# Fitting a minibinder to a barn swallow dUTPase-like protein

The target is a dUTPase-like domain-containing protein from the barn swallow, Hirundo rustica rustica, possibly represented here by a single domain.

Target sequence: MEIYGDLLSRLAASTLGSAGVDVCTAESVVIDSDKIHKVPLDAFGPLGDGMSAFLMGRSSATIQGIMVHLGLIDADFSGQIHAMVSTPTPPLTIPKGTQIAQLVPFKSSVSRTEDRS

Starting binder, 71 residues: SDNDDAEILILFVKYYYEVRKEFSDEEEIDKKMEEFKKKVQKKFPEVDKFYIEYQKKDVKAFMEAYLAQNQ

Folding the sequences together gives this model.
Amino acid sequence: MEIYGDLLSRLAASTLGSAGVDVCTAESVVIDSDKIHKVPLDAFGPLGDGMSAFLMGRSSATIQGIMVHLGLIDADFSGQIHAMVSTPTPPLTIPKGTQIAQLVPFKSSVSRTEDRS
Amino acid sequence: SDNDDAEILILFVKYYYEVRKEFSDEEEIDKKMEEFKKKVQKKFPEVDKFYIEYQKKDVKAFMEAYLAQNQ
């Protein structure tokens, strides 16, 4: 049964031969509790060319306690991209311009029965 | 390293996809994901094991939330 096949099939078929695109915090933030904080990044949607992307953390930031929770940036998203961030060791200050995440783009679909391209 | 991080993500996404096609029991899925994590650790010995464990959990949580919204 393919209950989630279209998205996962597209992800499984995507070509990842290069590193993602690094993204930085757009401002200094303090993670002052164990709750998820929305952290603005220096990237904006739409990504262009019908691209969707994972927003994922970097190993170098993760081992410092900057836990970026995996997200999906849809191809039609318009606006400033935010990371969902937590830390096991609050409080944690993340300076402006810190590379905490990367965008891993993939092509959503070339042809679909309901596309609007 | 940056290439490794993205490759690890995709490996967990692809593996979760395959496991979910065959199993629906959460305990079995968790067991399979844990077994696969150990293979990923062996493939990327220079990548911190804490990061790989985090990615396994992060992918599982993301996929579960995504499926709940899109079923």
């Amino acid at each position: 049964m393919e209950i989630y096949g279209d998205l996962l099939s597209r992800l499984a078929a995507s070509t990842l031969g290069s590193a993602g695109v690094d993204v930085c915090t757009a401002e200094s933030v303090v993670i002052d509790s164990d709750k998820i904080h929305k952290v603005p990044l220096d990237a904006f949607g739409p990504l262009g060319d019908g691209m969707s992307a994972f927003l994922m953390g970097r190993s170098s930031a993760t081992i410092q306690g900057i836990m970026v929770h995996l997200g999906l940036i849809d191809a039609d998203f318009s606006g400033q991209i935010h990371a969902m961030v937590s830390t096991p060791t609050p409080p944690l200050t993340i300076p402006k311009g810190t590379q905490i995440a990367q965008l891993v783009p993939f092509k959503s679909s070339v042809s679909r029965t309901e596309d609007r391209s | 390293s940056d290439n490794d991080d993205a490759e690890i993500l995709i490996l967990f996404v692809k593996y979760y996809y395959e496991v979910r096609k065959e199993f629906s029991d959460e305990e079995e899925i968790d067991k399979k994901m844990e077994e696969f994590k150990k293979k990923v650790q062996k493939k990327f010995p220079e990548v911190d094991k804490f990061y790989i464990e985090y990615q396994k959990k992060d992918v599982k949580a993301f996929m579960e939330a995504y499926l709940a919204q899109n079923q």

The target's site combines a hydrophobic surface (Y4, L7, L8, L11, F54, M56), a polar stretch from G57 to T62, and a loop from M67 to L70. The binder meets it with helices 1 and 3.

All structures here, and all judgments of whether binding rises, falls or holds, are computed rather than measured. Each mutant is compared with the parent sequence, meaning the best design so far. Mutations come in pairs, so explanations are inferences.

## Around the polar stretch and its neighbors

Binder A6 rests against target V104, while binder Y51 lies along target R58, S59 and T62 and hydrogen-bonds to the G57 backbone. Does A6->L/Y51->L bring stronger binding?

Prediction: No, binding weakens greatly. No reliable bound arrangement emerges. Leucine cannot supply the tyrosine's ring or hydrogen bond, and extra bulk at position 6 may add crowding.

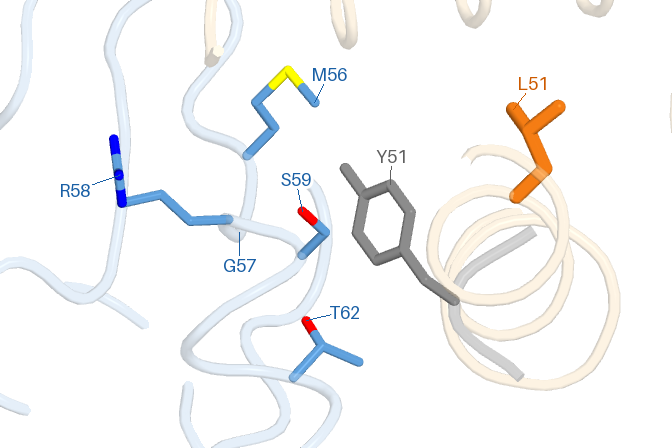
Y51->L overlaid on the parent's pose, with the old side chain gray, the new one orange, and target residues including G57, R58 and S59 blue. In every panel, a dashed line is a polar contact in that particular model; some don't hold up in repeat predictions, and the text doesn't count them.

Binder D2 forms a salt bridge with target R58 but sits near the like-charged target D22. Binder Y17 touches target Y4, G5 and L8. How would binding shift with D2->N/Y17->K?

Prediction: It would likely weaken sharply. The binder cannot be placed with confidence. Asparagine gives up the charge pairing and lysine brings charge to a hydrophobic patch, so either could be responsible.

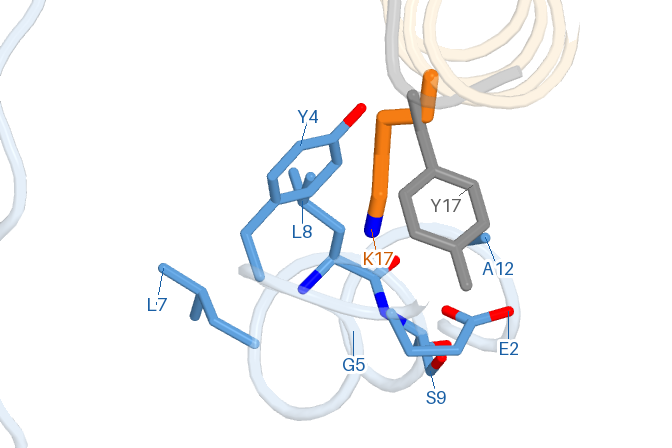
Y17->K overlaid on the parent's pose, near target Y4, G5 and L8.

Y51->D/Y66->A replaces the binder tyrosines that meet the target's polar stretch and L7, respectively. Should we worry about binding?

Prediction: Yes, it is expected to worsen greatly. There is no dependable complex to inspect, but removing both rings probably sacrifices much buried surface.

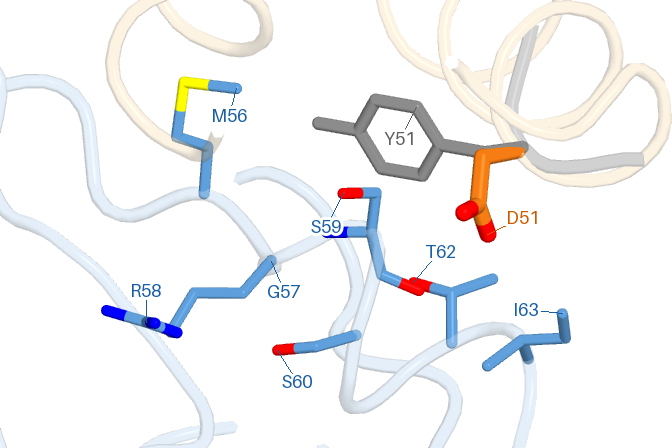
Y51->D beside target G57, R58, S59 and T62.

Binder F62 nestles among target F54, L70, G71 and L72, and binder Y51 bonds to target G57. Should Y51->F/F62->I bind worse than the parent sequence?

Prediction: Yes, far worse. Binder F51 keeps the packing but lacks the hydrogen bond, and I62 no longer reaches target F54. Both losses plausibly matter, though contacts also shift elsewhere.

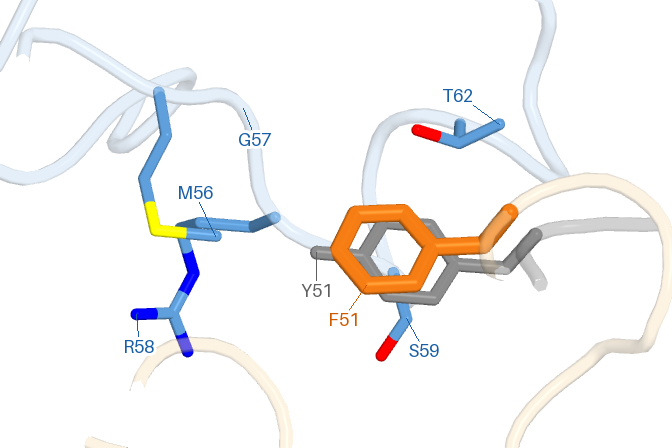
Y51->F beside target G57, R58, S59 and T62.

## Along the target's H69 loop

Binder D48 touches target I63. Binder D58 lies against target H69 and L70, hydrogen-bonding to the latter's backbone. Does D48->S/D58->E strengthen binding?

Prediction: Yes, stronger binding results, and this mutant becomes the parent sequence. Binder S48 only grazes target I63, while E58 keeps the backbone bond and adds a hydrogen bond to target H69. Glutamate's longer reach may explain the gain, although serine could contribute.

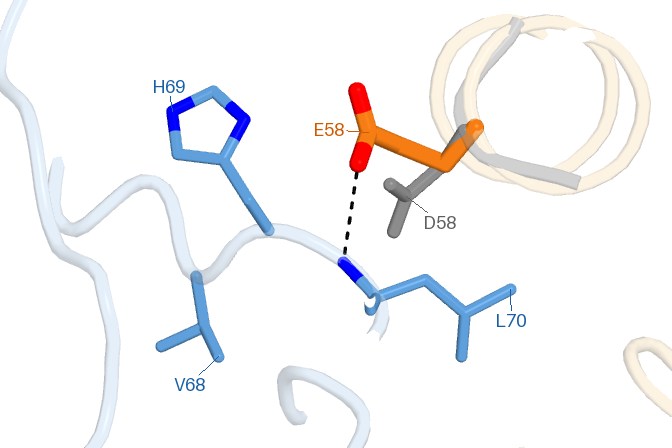
D58->E with target V68, H69 and L70.

Binder S1 hardly meets target S59, whereas E58 now bonds to target H69 and L70. What would S1->V/E58->Q do to binding?

Prediction: It would likely weaken it. Binder V1 just brushes target D22, and Q58 retains only the backbone bond. Glutamine matches glutamate in length, so the lost contact with target H69 suggests that charge matters too.

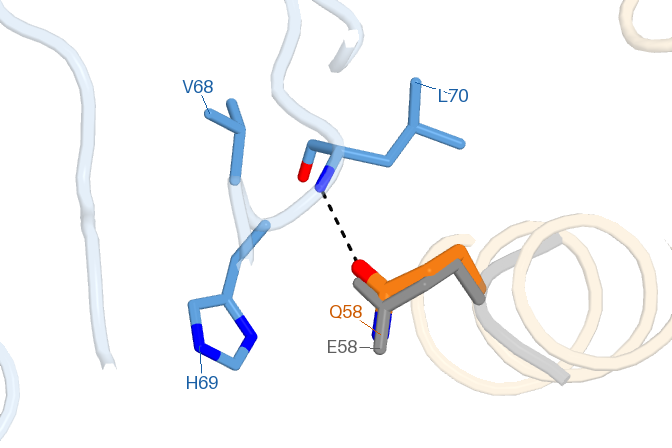
E58->Q with target V68, H69 and L70.

Binder L9 contacts target F54, M56, L70 and V104. Binder Y54 touches target T62, M67 and V68, hydrogen-bonding to H69 and the V68 backbone. Is there reason to fear L9->V/Y54->F?

Prediction: No, it should enhance binding, and both mutations are carried forward. Binder V9 keeps target M56 and L70, while binder F54 lies against target M67, V68 and H69 without hydrogen bonds. Binder I10 now reaches target F54, and binder Y51 settles against target G57. The smaller side chains may let the helices seat better, and a hydrogen bond does not always repay the cost of shedding water.

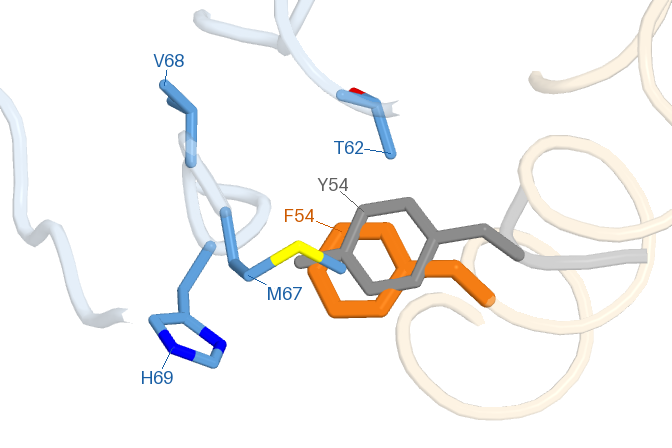
Y54->F among target T62, M67, V68 and H69.

Binder V13 touches target L11, and E58 holds target H69 and L70. Would the V13->F/E58->W mutant bind less well than the parent sequence?

Prediction: Yes, much less well. Its position on the target is uncertain. Tryptophan removes the carboxylate, and either large ring might keep the surfaces apart.

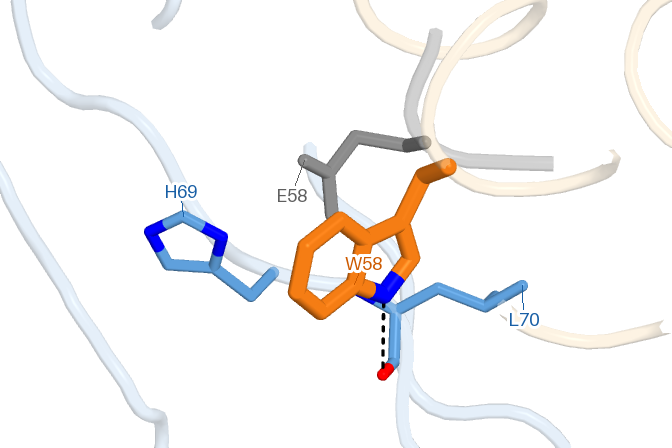
E58->W beside target H69 and L70.

## Helix 1 and its partners on helix 3

Binder V9 sits against target M56 and L70, and binder L67 against target Y4. Does V9->N/L67->A tighten binding?

Prediction: No, binding weakens. Binder N9 loses target L70, while A67 still touches target Y4 and adds I3. A polar amide probably suits this hydrophobic spot poorly, despite new contacts elsewhere on helix 1.

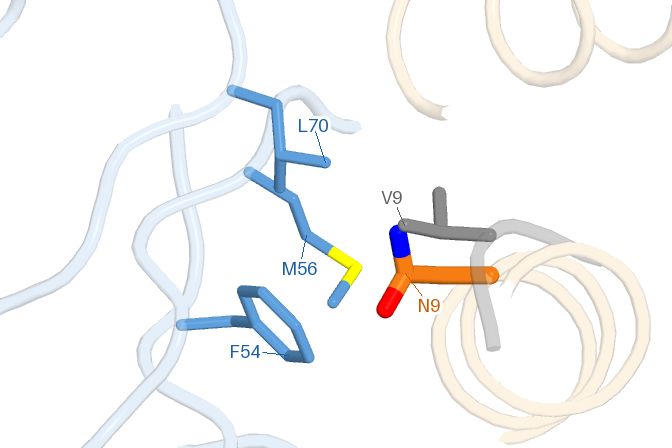
V9->N facing target F54, M56 and L70.

Binder D5 hydrogen-bonds to the side chain and backbone of target S59, while binder N70 scarcely reaches target M1. How would binding respond to D5->H/N70->W?

Prediction: It would probably fall steeply. Binder H5 touches target S59 without those bonds, and W70 finds no lasting partner. Losing the aspartate's grip is a likely cause, which a new bond from binder N3 to the target A19 backbone does not appear to offset.

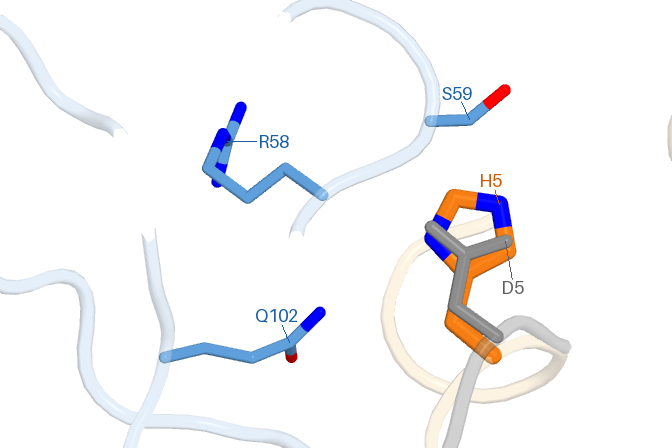
D5->H near target R58, S59 and Q102.

Binder A6 now only skims target M56, Q102 and V104, as binder Q55 does target M56 and G57. Might A6->P/Q55->F wreck binding?

Prediction: Yes, a large loss is expected. Binder P6 presses on target Q102 and V104, F55 meets target M56, and D2 gains bonds to target S60. However, binder V13 leaves target L11, and Y51 loses its packing against target G57. Proline may distort helix 1, since it cannot donate a backbone hydrogen bond.

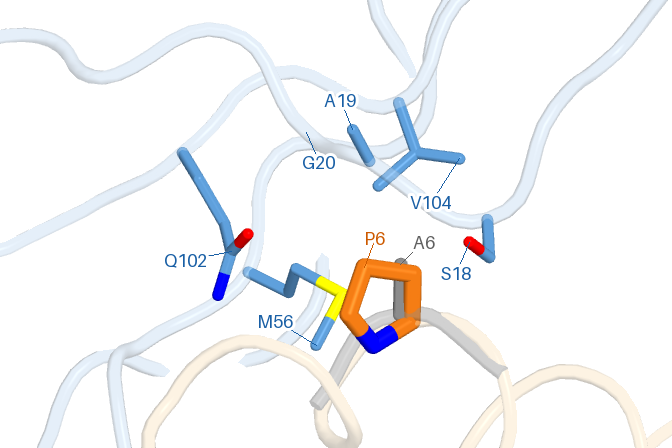
A6->P near target A19, M56, Q102 and V104.

## The target's N-terminal helix and the polar contacts

Binder Y51 spans the target's polar stretch, and binder M63 touches target Y4 and L7. Should Y51->I/M63->E bind worse than the parent sequence?

Prediction: Yes, by a wide margin. No trustworthy complex is found. Isoleucine cannot reproduce the bond to target G57, and glutamate likely pays a penalty beside hydrophobic residues.

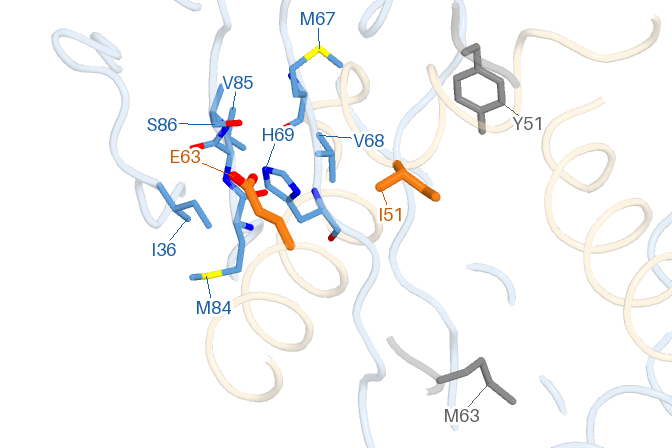
Y51->I/M63->E overlaid on the parent's pose, with target M67, V68 and H69.

Binder D5 bonds to target S59, and Y17 covers target Y4 and L8. Does D5->Y/Y17->V produce stronger binding?

Prediction: No, binding becomes far weaker. Binder Y5 touches target S59 without hydrogen bonds, V17 keeps only target L8, and Y51 loses packing against target G57. The parallel with histidine suggests that position 5 needs its bonds, though the smaller residue at 17 may also cost something.

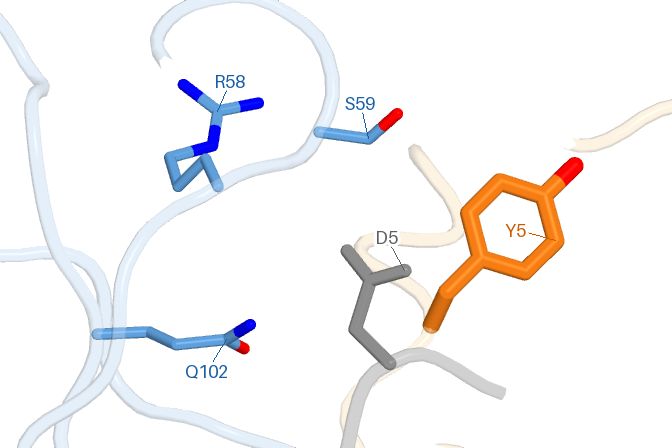
D5->Y near target R58, S59 and Q102.

Binder Y17 and M63 share target Y4 and touch target L8 and L7, respectively. How would binding change with Y17->W/M63->L?

Prediction: It would probably stay about the same, and the parent sequence is retained. Both new residues contact target L8 rather than Y4, and binder N3 picks up target A19. This patch seems to accept some exchange of similar hydrophobic side chains.

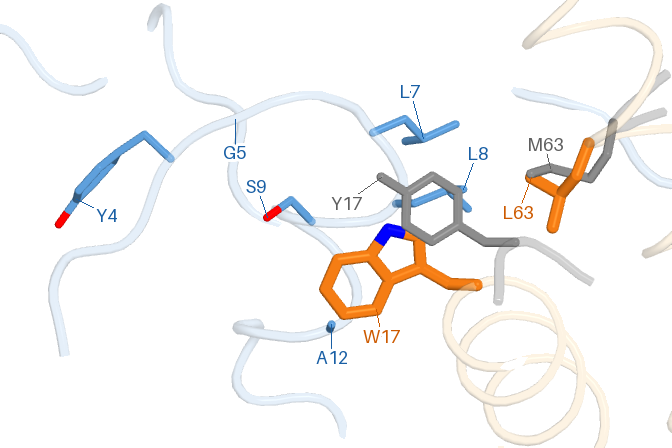
Y17->W/M63->L against target Y4, L7 and L8.

Binder E58 bonds to target H69 and L70, while M63 leans on target Y4 and L7. Should E58->Y/M63->W concern us?

Prediction: Yes, binding should worsen severely. The binder has no convincing placement. Losing the carboxylate and crowding the interface with rings are both plausible causes.

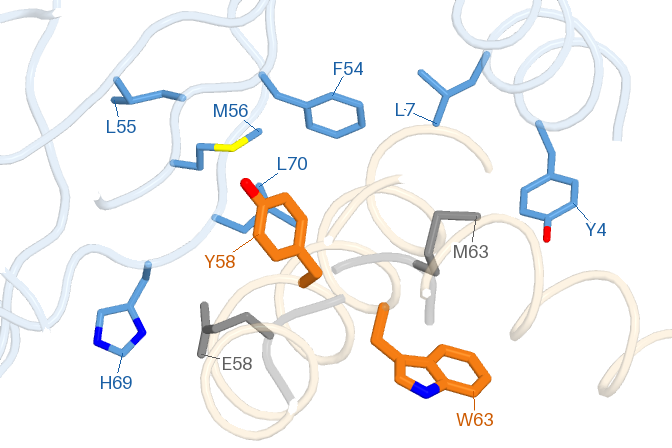
E58->Y/M63->W overlaid on the parent's pose, with target Y4, L7, H69 and L70.

Binder D2 now makes only glancing contact with target R58, and E58 still holds the target's H69 loop. Would D2->R/E58->D bind worse than the parent sequence?

Prediction: Yes, far worse. Without a reliable structure, contacts cannot explain the drop. Aspartate at 58 is compatible with the modelled starting complex, so repulsion between binder R2 and target R58 may be adding to the effect of its shorter reach.

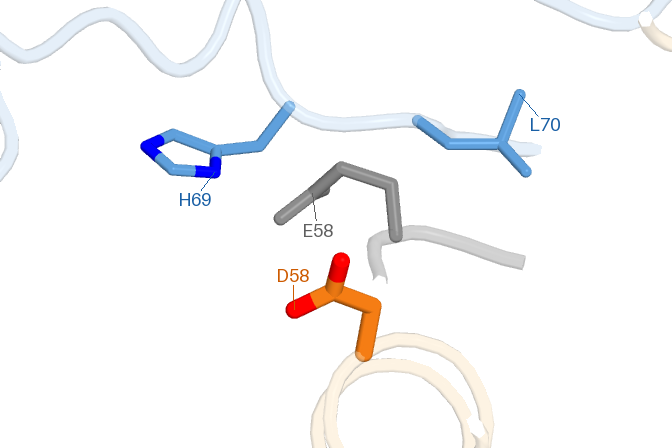
E58->D overlaid on the parent's pose, beside target H69 and L70.

## The whole interface

The best design carries L9->V/D48->S/Y54->F/D58->E. It is predicted to bind far better than the start, through a confidently modelled interface.

Final sequence: SDNDDAEIVILFVKYYYEVRKEFSDEEEIDKKMEEFKKKVQKKFPEVSKFYIEFQKKEVKAFMEAYLAQNQ

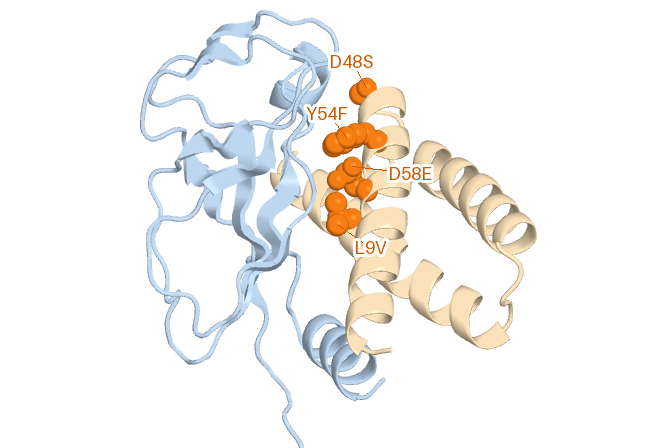
The final complex, with the target pale blue, the binder pale orange and side chains that differ from the start as orange spheres.

The predictions favor a few well-placed polar groups on the binder: aspartate at 5 for target S59, tyrosine at 51 for the target G57 backbone, and glutamate at 58 for target H69 and the L70 backbone.

Around these, they favor hydrophobic packing. Binder V9, I10 and V13 offer compact side chains to the target's hydrophobic surface, and binder F50, F54 and F62 lay rings along the target's H69 loop. Binder Y17, M63, Y66 and L67 cover the target's N-terminal helix, where similar replacements at 17 and 63 appear tolerable together.

Although no mutation is tested alone, the predictions argue against removing those polar groups, putting polar or charged residues at binder positions 9 and 63 or lysine at 17, placing large rings at 58, introducing proline into helix 1, or bringing positive charge near target R58.